# Side-chain replacements in an antibody Fv against a DUF551 protein

The target was the DUF551 domain-containing protein from Nonlabens sp. YIK11.

Target sequence: MKWIKIDKDDLPKCEVLAANFQPKSRGYKEKMIGYLEKDNDLIICDNELEMLNHCTHYIDINKFDIKDA

Starting Fv, numbered sequentially along each chain: VH: EVQLVESGGGLIQPGGSLRLSCAASGFTFSRSFMSWVRQAPGKGLEWVSVISRSLKIGYADSVKGRFTISRDNSKNTLYLQMSSLRAEDTAVYYCARRQSPALRYWGQGTMVTVSS VL: DIQMTQSPFTLSASVGDRVTITCRASQSDIEFLNWYQQKPGKAPKLLIYAISYLQSGVPSRFSGSESGTDFTLTISSLQPEDFATYYCQQSQSLPYTFGQGTKVEIK

Predicted structure:
């Protein structure tokens, strides 16, 4: 799996695994599955109930053939 | 223009049930995160419930087990089914849309009075 | 649960005053701290989101800041339309708790 750097002008519209790799930020190295949203210079992963700020990278989790149990 | 219009408030006796509706327009409702927030007369705001676009749901402890949030995306409508109502549930109930990270759009509210 | 303790409960001020309202969180590392204004008989209105970002259409006399677990809403020069009740809210995690409110009144 390879981290994709977020292009703030072309956010993925699907649910992703997002990560904060911004040094010295709050939540540095935290990760969250959710939807990426941009507002000004905020790049937020919204997991529908909680949010992760300072997102820098994502993995497109939909590229995996994951079947239900 | 985003519009949220609550309805279904009224006077109900303790132990009764009531369903609130919030008619939504001016945005893609099916992709929205919707909340109920209430305010007792003369008191502050209290978050009540949230429903996400994928139907993840949260409740305040004060209403858990008594209130049910739901949505009908074909009707652009948010619901709050209230049961086992108590006097402390007396409040104006607001429908609000979250646009990360905050509640950016609010309806005008509908009044629920729980009294004998 | 994250508790939001707002102070003062009531604040008397004159037009032109610098007004400061404080909200203290029971936990550190809150980034999604929002401020709402509410006038009597009306729904709340978002002023500031994520500590310091101004909502569109909100005058620049409003600002937000933080120091540790203390969050501050500042009105640099109070205007007649600013007499209202102000609420902080954390939207970091469930439950999305509000402060108890600060009523800003005419002195």
């Amino acid at each position: 799996m390879k981290w994709i750097k977020i292009d703030k002008d072309d956010l993925p519209k699907c649910e992703v695994l997002a990560a904060n790799f911004q040094p010295k930020s709050r939540g540095y190295k935290e990760k969250m599955i959710g939807y990426l949203e941009k507002d000004n210079d905020l790049i937020i992963c919204d997991n529908e109930l909680e949010m992760l700020n300072h997102c820098t990278h994502y993995i497109d989790i939909n590229k995996f053939d994951i079947k239900d149990a | 223009e985003v519009q949220l219009v609550e309805s279904g408030g009224g006077l109900i006796q303790p132990g009764g049930s009531l369903r609130l509706s919030c008619a939504a327009s001016g945005f893609t409702f099916s992709r929205s995160f919707m909340s109920w927030v209430r305010q007792a007369p003369g008191k502050g705001l209290e978050w009540v419930s949230v429903i996400s676009r994928s139907l993840k749901i949260g409740y305040a402890d004060s209403v858990k087990g008594r209130f049910t949030i739901s949505r009908d995306n074909s009707k652009n409508t948010l619901y709050l089914q209230m049961s086992s109502l108590r006097a402390e549930d007396t409040a104006v109930y607001y429908c609000a849309r979250r646009q990360s990270p905050a509640l950016r759009y609010w309806g005008q509210g509908t009044m629920v009075t729980v009294s004998s | 649960d994250i508790q939001m303790t707002q102070s003062p409960f009531t604040l008397s001020a004159s037009v032109g005053d610098r007004v400061t309202i404080t909200c203290r969180a029971s936990q550190s590392d809150i980034e999604f701290l929002n401020w709402y204004q509410q006038k009597p008989g009306k729904a709340p209105k978002l002023l500031i989101y994520a500590i310091s970002y101004l909502q569109s259409g909100v005058p620049s006399r409003f600002s937000g800041s933080e120091s540790g677990t203390d969050f501050t809403l500042t009105i640099s020069s109070l205007q007649p339309e600013d007499f209202a009740t102000y609420y902080c809210q954390q939207s970091q995690s469930l439950p999305y708790t509000f402060g108890q409110g600060t009523k800003v009144e005419i002195k």

All structures and binding effects described here were predicted by computation, and none was measured.

## Trial 1: heavy-chain S54N; light-chain E31A and S91L

Heavy-chain S54N with light-chain E31A and S91L ranked about level with the starting design, which remained the running best. Heavy-chain Asn54 preserved the serine's hydrogen bonds to target Glu48. Light-chain Ala31 gave up hydrogen bonds to target Asn53 and His54, while Leu91 gained packing against target Met51. Gain and loss may have cancelled.

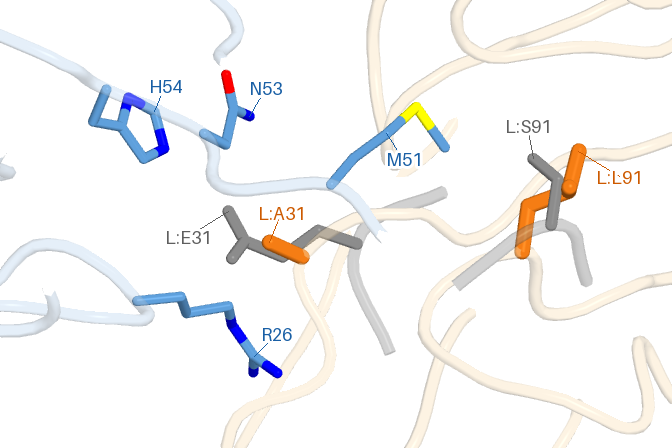
Light-chain E31A and S91L, with old side chains gray, new ones orange, and target Arg26, Met51, Asn53 and His54 blue. Each close-up shows one of several predicted models, with close polar atoms joined by dashes; some don't hold up in repeat predictions, and the text doesn't count them.

## Trial 2: light-chain F32A and S93A

Light-chain F32A and S93A ranked far lower. Phe32 had rested against target Ile44, Met51 and Asn53, and Ser93 against target Glu50. The variant could not be placed reliably on the target, plausibly because alanine left the hydrophobic patch under the ring uncovered.

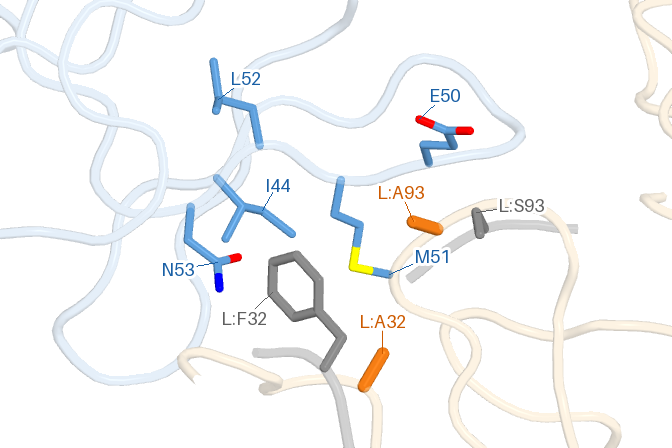
Light-chain F32A and S93A beside target Ile44, Glu50, Met51 and Asn53.

## Trial 3: heavy-chain G58A and P101V

Heavy-chain G58A and P101V were superior by the score, and both were carried into the running best. Val101 covered target Ile44 and Met51 as proline had, while position 58 made no lasting contact before or after. Heavy-chain Ser100 switched its hydrogen bonding from target Glu37 and Asp46 to Asp39. Valine may have relaxed the loop while keeping it hydrophobic, but neither replacement was tested alone.

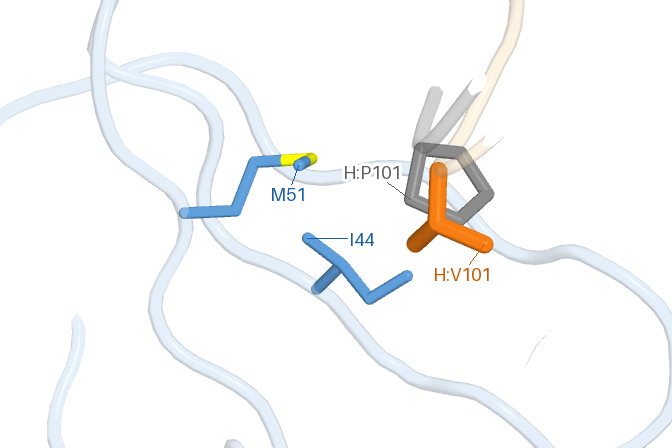
Heavy-chain P101V beside target Ile44 and Met51.

## Trial 4: light-chain I30S, Y53R and Q92I

With light-chain I30S, Y53R and Q92I, the design ranked far lower than the running best. Tyr53 had lain across target Asn40, Asp41 and Leu42; arginine formed a salt bridge to Asp41 but left Asn40. Ile92 exchanged glutamine's contacts with target Arg26 for contacts with Met51, and Ser30 only grazed Arg26. The new charge pair apparently could not offset the losses.

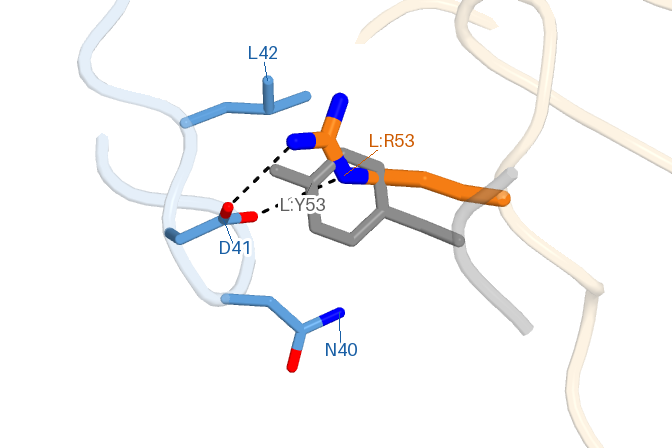
Light-chain Y53R beside target Asn40, Asp41 and Leu42.

## Trial 5: light-chain D29V, S52N and Y53R

Light-chain D29V, S52N and Y53R proved far inferior by the score. Arg53 again paired with target Asp41, and position 52 stayed out of steady contact. Val29 lost the aspartate's packing and backbone hydrogen bond with target Arg26. As in the previous trial, losing both the tyrosine ring and Arg26 contacts may explain the drop.

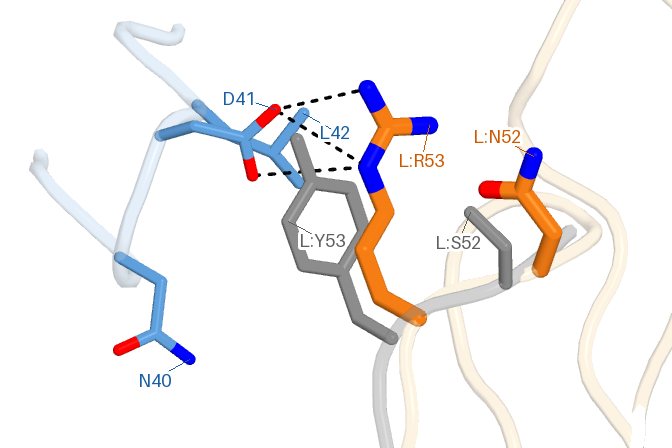
Light-chain Y53R and S52N with target Asn40, Asp41 and Leu42.

## Trial 6: heavy-chain R98H; light-chain Y49R and Y96F

Combining heavy-chain R98H with light-chain Y49R and Y96F ranked far lower, and no dependable binding arrangement emerged. Heavy-chain Arg98 had formed a salt bridge with target Asp46, which a shorter, mostly neutral histidine would struggle to keep. Light-chain Tyr49 had hydrogen-bonded to target Asp39 and leaned on Leu42, whereas Tyr96 had made only glancing contacts.

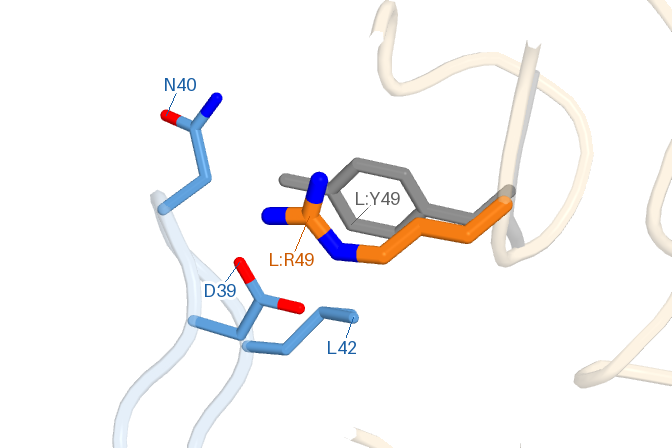
Light-chain Y49R, overlaid on the earlier design's pose, with target Asp39, Asn40 and Leu42.

## Trial 7: heavy-chain S100G; light-chain I30S

Heavy-chain S100G and light-chain I30S ranked lower. Glycine lost the serine's hydrogen bond to target Asp39, although the backbone of heavy-chain Val101 supplied another. Light-chain Ser30 gained a backbone hydrogen bond to target Arg26 as neighbouring Asp29 lost one. Glycine's flexibility may have made the heavy-chain loop costlier to hold in place.

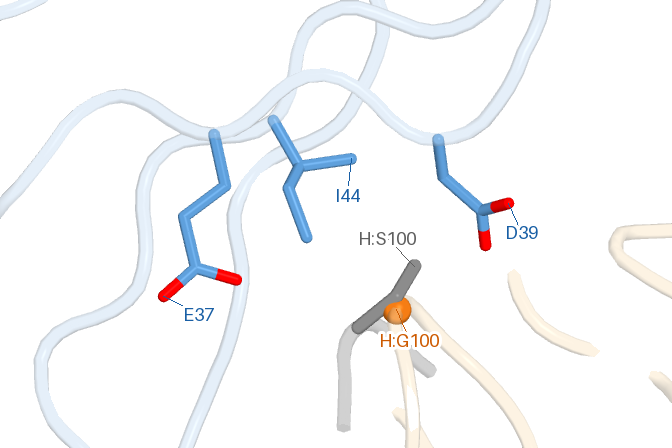
Heavy-chain S100G beside target Glu37, Asp39 and Ile44.

## Trial 8: heavy-chain S52W and R53K

The heavy-chain pair S52W and R53K was far inferior by the score. Trp52 still touched target Glu48 but lacked the serine's hydrogen bond, and Lys53 scarcely reached target Tyr35 and Glu48, both of which arginine had contacted. Heavy-chain Phe33 and Ser54 also lost contacts with Glu48, suggesting that the bulky indole disrupted a snug polar site.

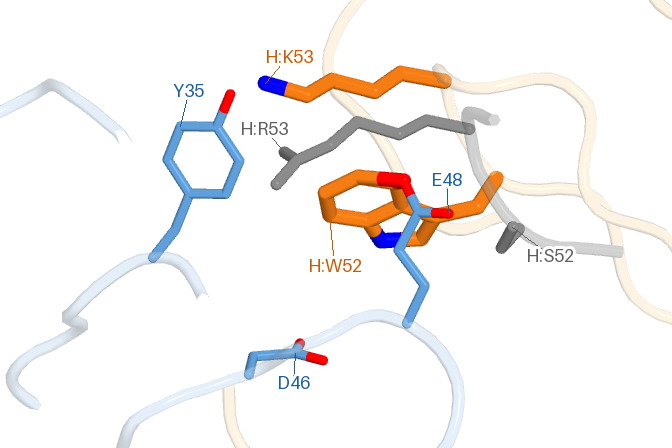
Heavy-chain S52W and R53K with target Tyr35, Asp46 and Glu48.

## Trial 9: heavy-chain S52H; light-chain Y53V and L94V

Heavy-chain S52H with light-chain Y53V and L94V ranked lower. His52 hydrogen-bonded to target Asp46 instead of Glu48, and its loop lost backbone hydrogen bonds to Glu48. Light-chain Val53 kept only target Asn40 among the tyrosine's partners, while Val94 still met target Leu49. The contacts point toward the first two replacements without separating them.

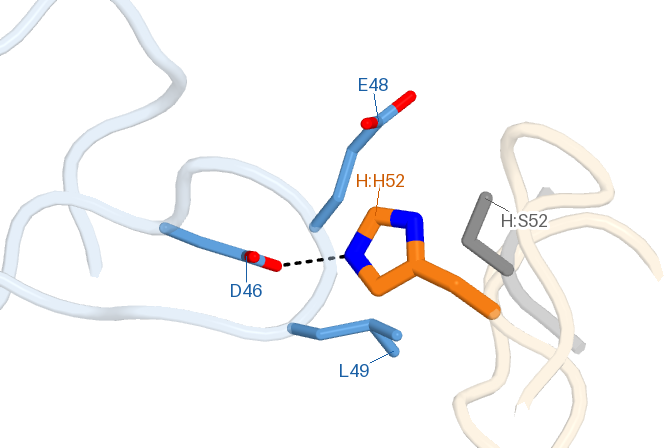
Heavy-chain S52H beside target Asp46, Glu48 and Leu49.

## Trial 10: heavy-chain F33W; light-chain D29I and E31D

The variant carrying heavy-chain F33W and light-chain D29I and E31D was inferior by the score. Trp33 gained a hydrogen bond to target Asp46 but lost packing on Leu49. Light-chain Asp31 traded a hydrogen bond to target His54 for a salt bridge with Arg26. Meanwhile, light-chain positions 29 and 92 stopped hydrogen-bonding to that arginine, perhaps cancelling the benefit.

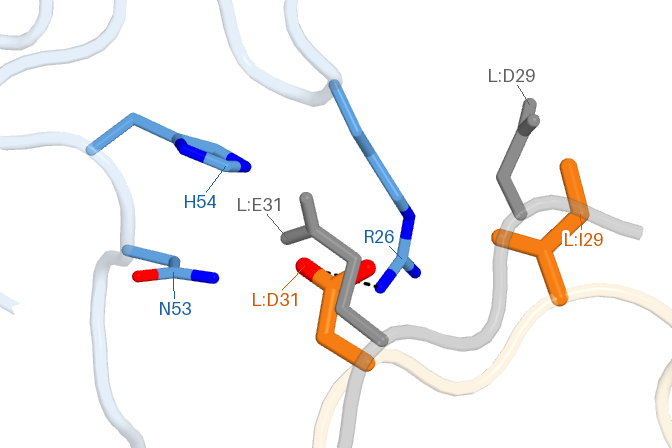
Light-chain E31D and D29I with target Arg26, Asn53 and His54.

## Trial 11: heavy-chain F33T; light-chain F32D and Y53K

Heavy-chain F33T with light-chain F32D and Y53K ranked far lower. Thr33 only brushed target Glu48, where phenylalanine had covered Glu48 and Leu49. Light-chain Asp32 hydrogen-bonded to target Asn53 but abandoned Met51, and Lys53 paired with target Asp41 but left Asn40. New polar bonds seemed a poor substitute for broad aromatic packing.

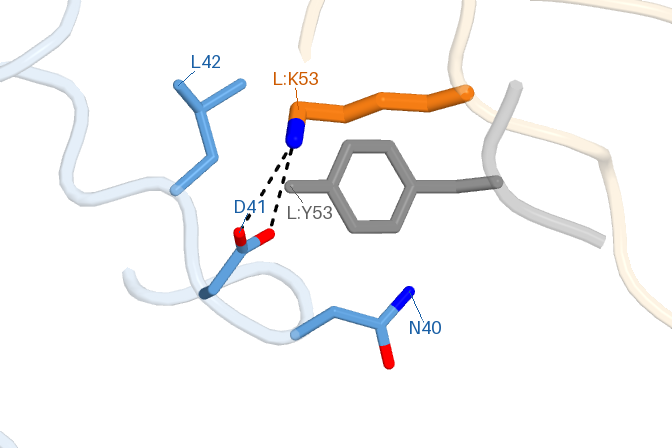
Light-chain Y53K beside target Asn40, Asp41 and Leu42.

## Trial 12: light-chain I30S and Q92I

Light-chain I30S and Q92I ranked lower. Ser30 grazed target Arg26, and Ile92 again left that residue to pack and form a backbone hydrogen bond with target Met51. Trial 4 had differed only by including Y53R and had fallen further, which suggests that arginine was a worse fit than tyrosine at light-chain position 53.

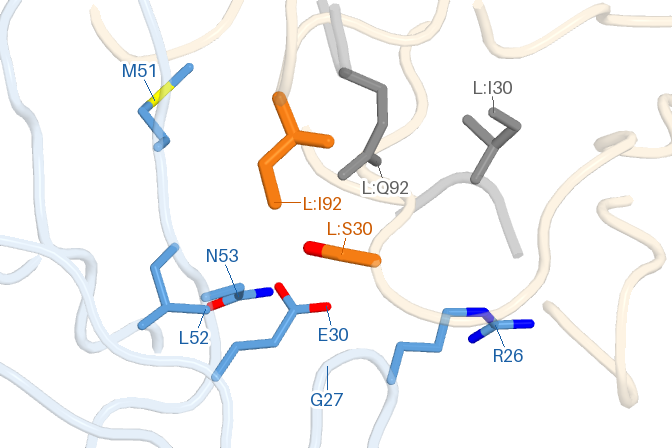
Light-chain Q92I and I30S with target Arg26, Met51 and nearby residues.

## Trial 13: heavy-chain S54N; light-chain E31L

By the score, heavy-chain S54N with light-chain E31L was far inferior, and the complex could not be modelled with confidence. Ser54 had hydrogen-bonded to target Glu48, and Glu31 to target His54. Since S54N had been tolerated alongside E31A, leucine in polar surroundings was the likelier problem, although that earlier trial used a different background.

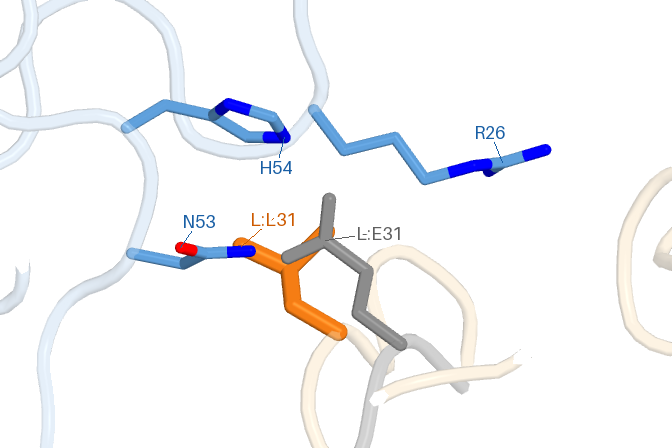
Light-chain E31L beside target Arg26, Asn53 and His54.

## Trial 14: heavy-chain S52D; light-chain E31L and Y49H

Heavy-chain S52D with light-chain E31L and Y49H ranked far lower and yielded no trustworthy placement. Aspartate would put a negative charge where serine had bonded to target Glu48, inviting repulsion. Light-chain Leu31 could not reproduce the side-chain hydrogen bond to target His54, and His49 may have been too short to span target Asp39 and Leu42.

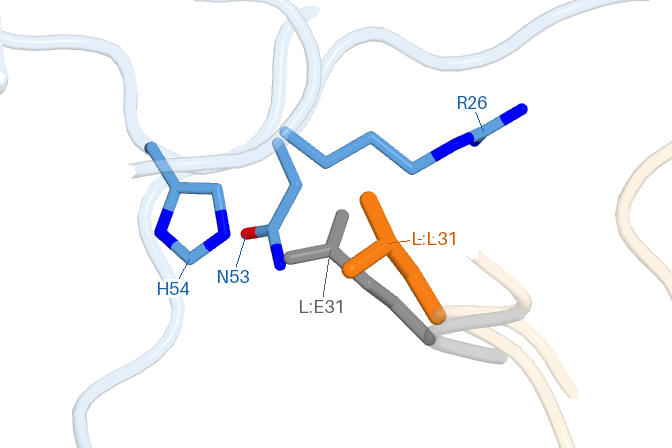
Light-chain E31L, overlaid on the earlier design's pose, with target Arg26, Asn53 and His54.

## Trial 15: light-chain F32D and Y53I

Light-chain F32D and Y53I were far inferior by the score, leaving the binding geometry uncertain. The original rings had covered target Met51 and Asn53, and Asn40 through Leu42, respectively. A charge beside methionine was probably unfavorable, and isoleucine lacked tyrosine's flat face.

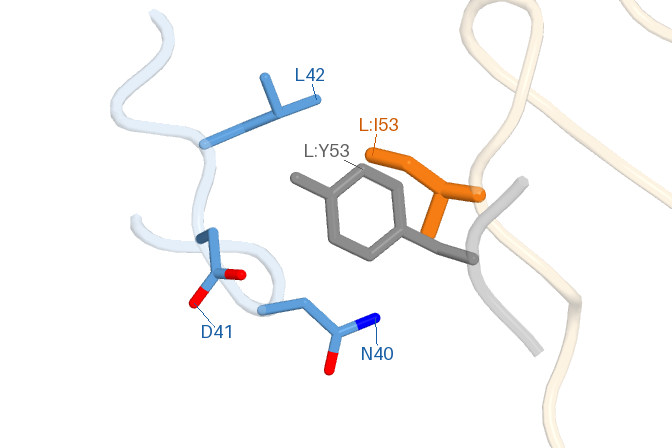
Light-chain Y53I beside target Asn40, Asp41 and Leu42.

## Trial 16: heavy-chain Q99E; light-chain I30S and E31D

Heavy-chain Q99E with light-chain I30S and E31D ranked higher and became the running best. Asp31 kept the glutamate's hydrogen bond to target His54, adding another to Asn53 and a salt bridge with Arg26. Light-chain Ser30 only skimmed Arg26, and heavy-chain position 99 still had no stable contact. The shorter acid offered the most visible explanation, but both E31D and I30S had appeared in lower-ranking variants, so any benefit probably depended on their companions.

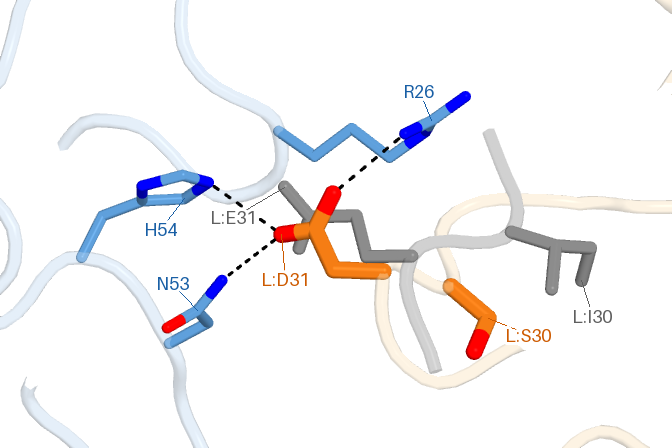
Light-chain E31D and I30S with target Arg26, Asn53 and His54.

## Trial 17: heavy-chain F33W; light-chain S91T and L94S

Adding heavy-chain F33W and light-chain S91T and L94S ranked lower than the new running best. Trp33 gained a hydrogen bond to the backbone of target Glu48, and light-chain Thr91 remained marginal at target Met51. Light-chain Ser94 lost leucine's packing on target Leu49 and its backbone hydrogen bond to Glu50, a plausible source of the decline.

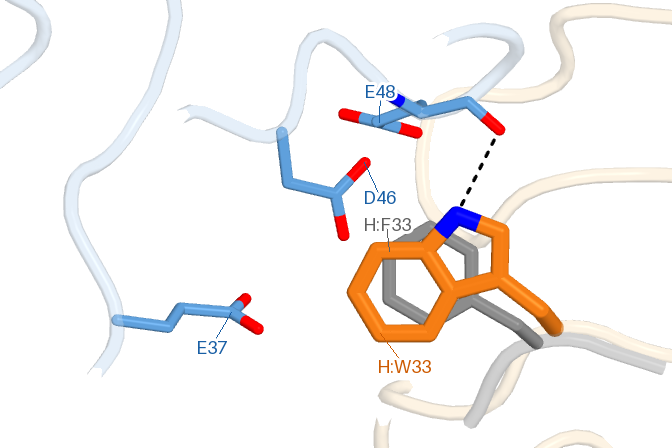
Heavy-chain F33W beside target Glu37, Asp46 and Glu48.

## The final design and what the target wants

The overall best design came from trial 16 and carried heavy-chain G58A, Q99E and P101V with light-chain I30S and E31D. It ranked far higher than the start, and its interface was predicted with moderate confidence.

Final sequence: VH: EVQLVESGGGLIQPGGSLRLSCAASGFTFSRSFMSWVRQAPGKGLEWVSVISRSLKIAYADSVKGRFTISRDNSKNTLYLQMSSLRAEDTAVYYCARRESVALRYWGQGTMVTVSS VL: DIQMTQSPFTLSASVGDRVTITCRASQSDSDFLNWYQQKPGKAPKLLIYAISYLQSGVPSRFSGSESGTDFTLTISSLQPEDFATYYCQQSQSLPYTFGQGTKVEIK

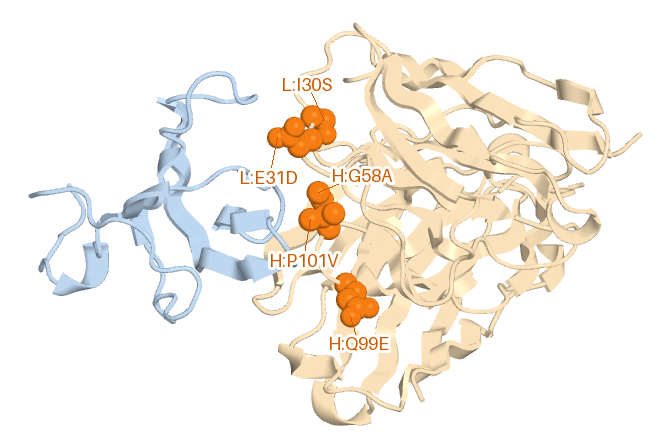
The final complex, with the target pale blue, the binder pale orange, and side chains that differ from the start as orange spheres.

On the heavy chain, the predictions favored partners for the target's acids: small hydrogen-bond donors at Ser52 and Ser54 for Glu48, Arg98 for Asp46, and Ser100 for Asp39. Heavy-chain Phe33 and Val101 supplied packing against target Glu48 and Met51, respectively.

On the light chain, they favored aromatic rings, with Phe32 over target Ile44 and Met51, and Tyr49 and Tyr53 along target Asp39, Asn40 and Leu42. They also favored hydrophobic Leu94 against target Leu49, and a short acid at position 31 among target Arg26, Asn53 and His54.

The predictions disfavored trading those rings for small or charged residues, placing bulk or negative charge at heavy-chain position 52, and putting branched hydrophobic side chains at light-chain positions 29, 31 or 92. Because replacements always came in groups, these preferences remain inferences. Across the trials, a new salt bridge or hydrogen bond was often insufficient when established packing was lost.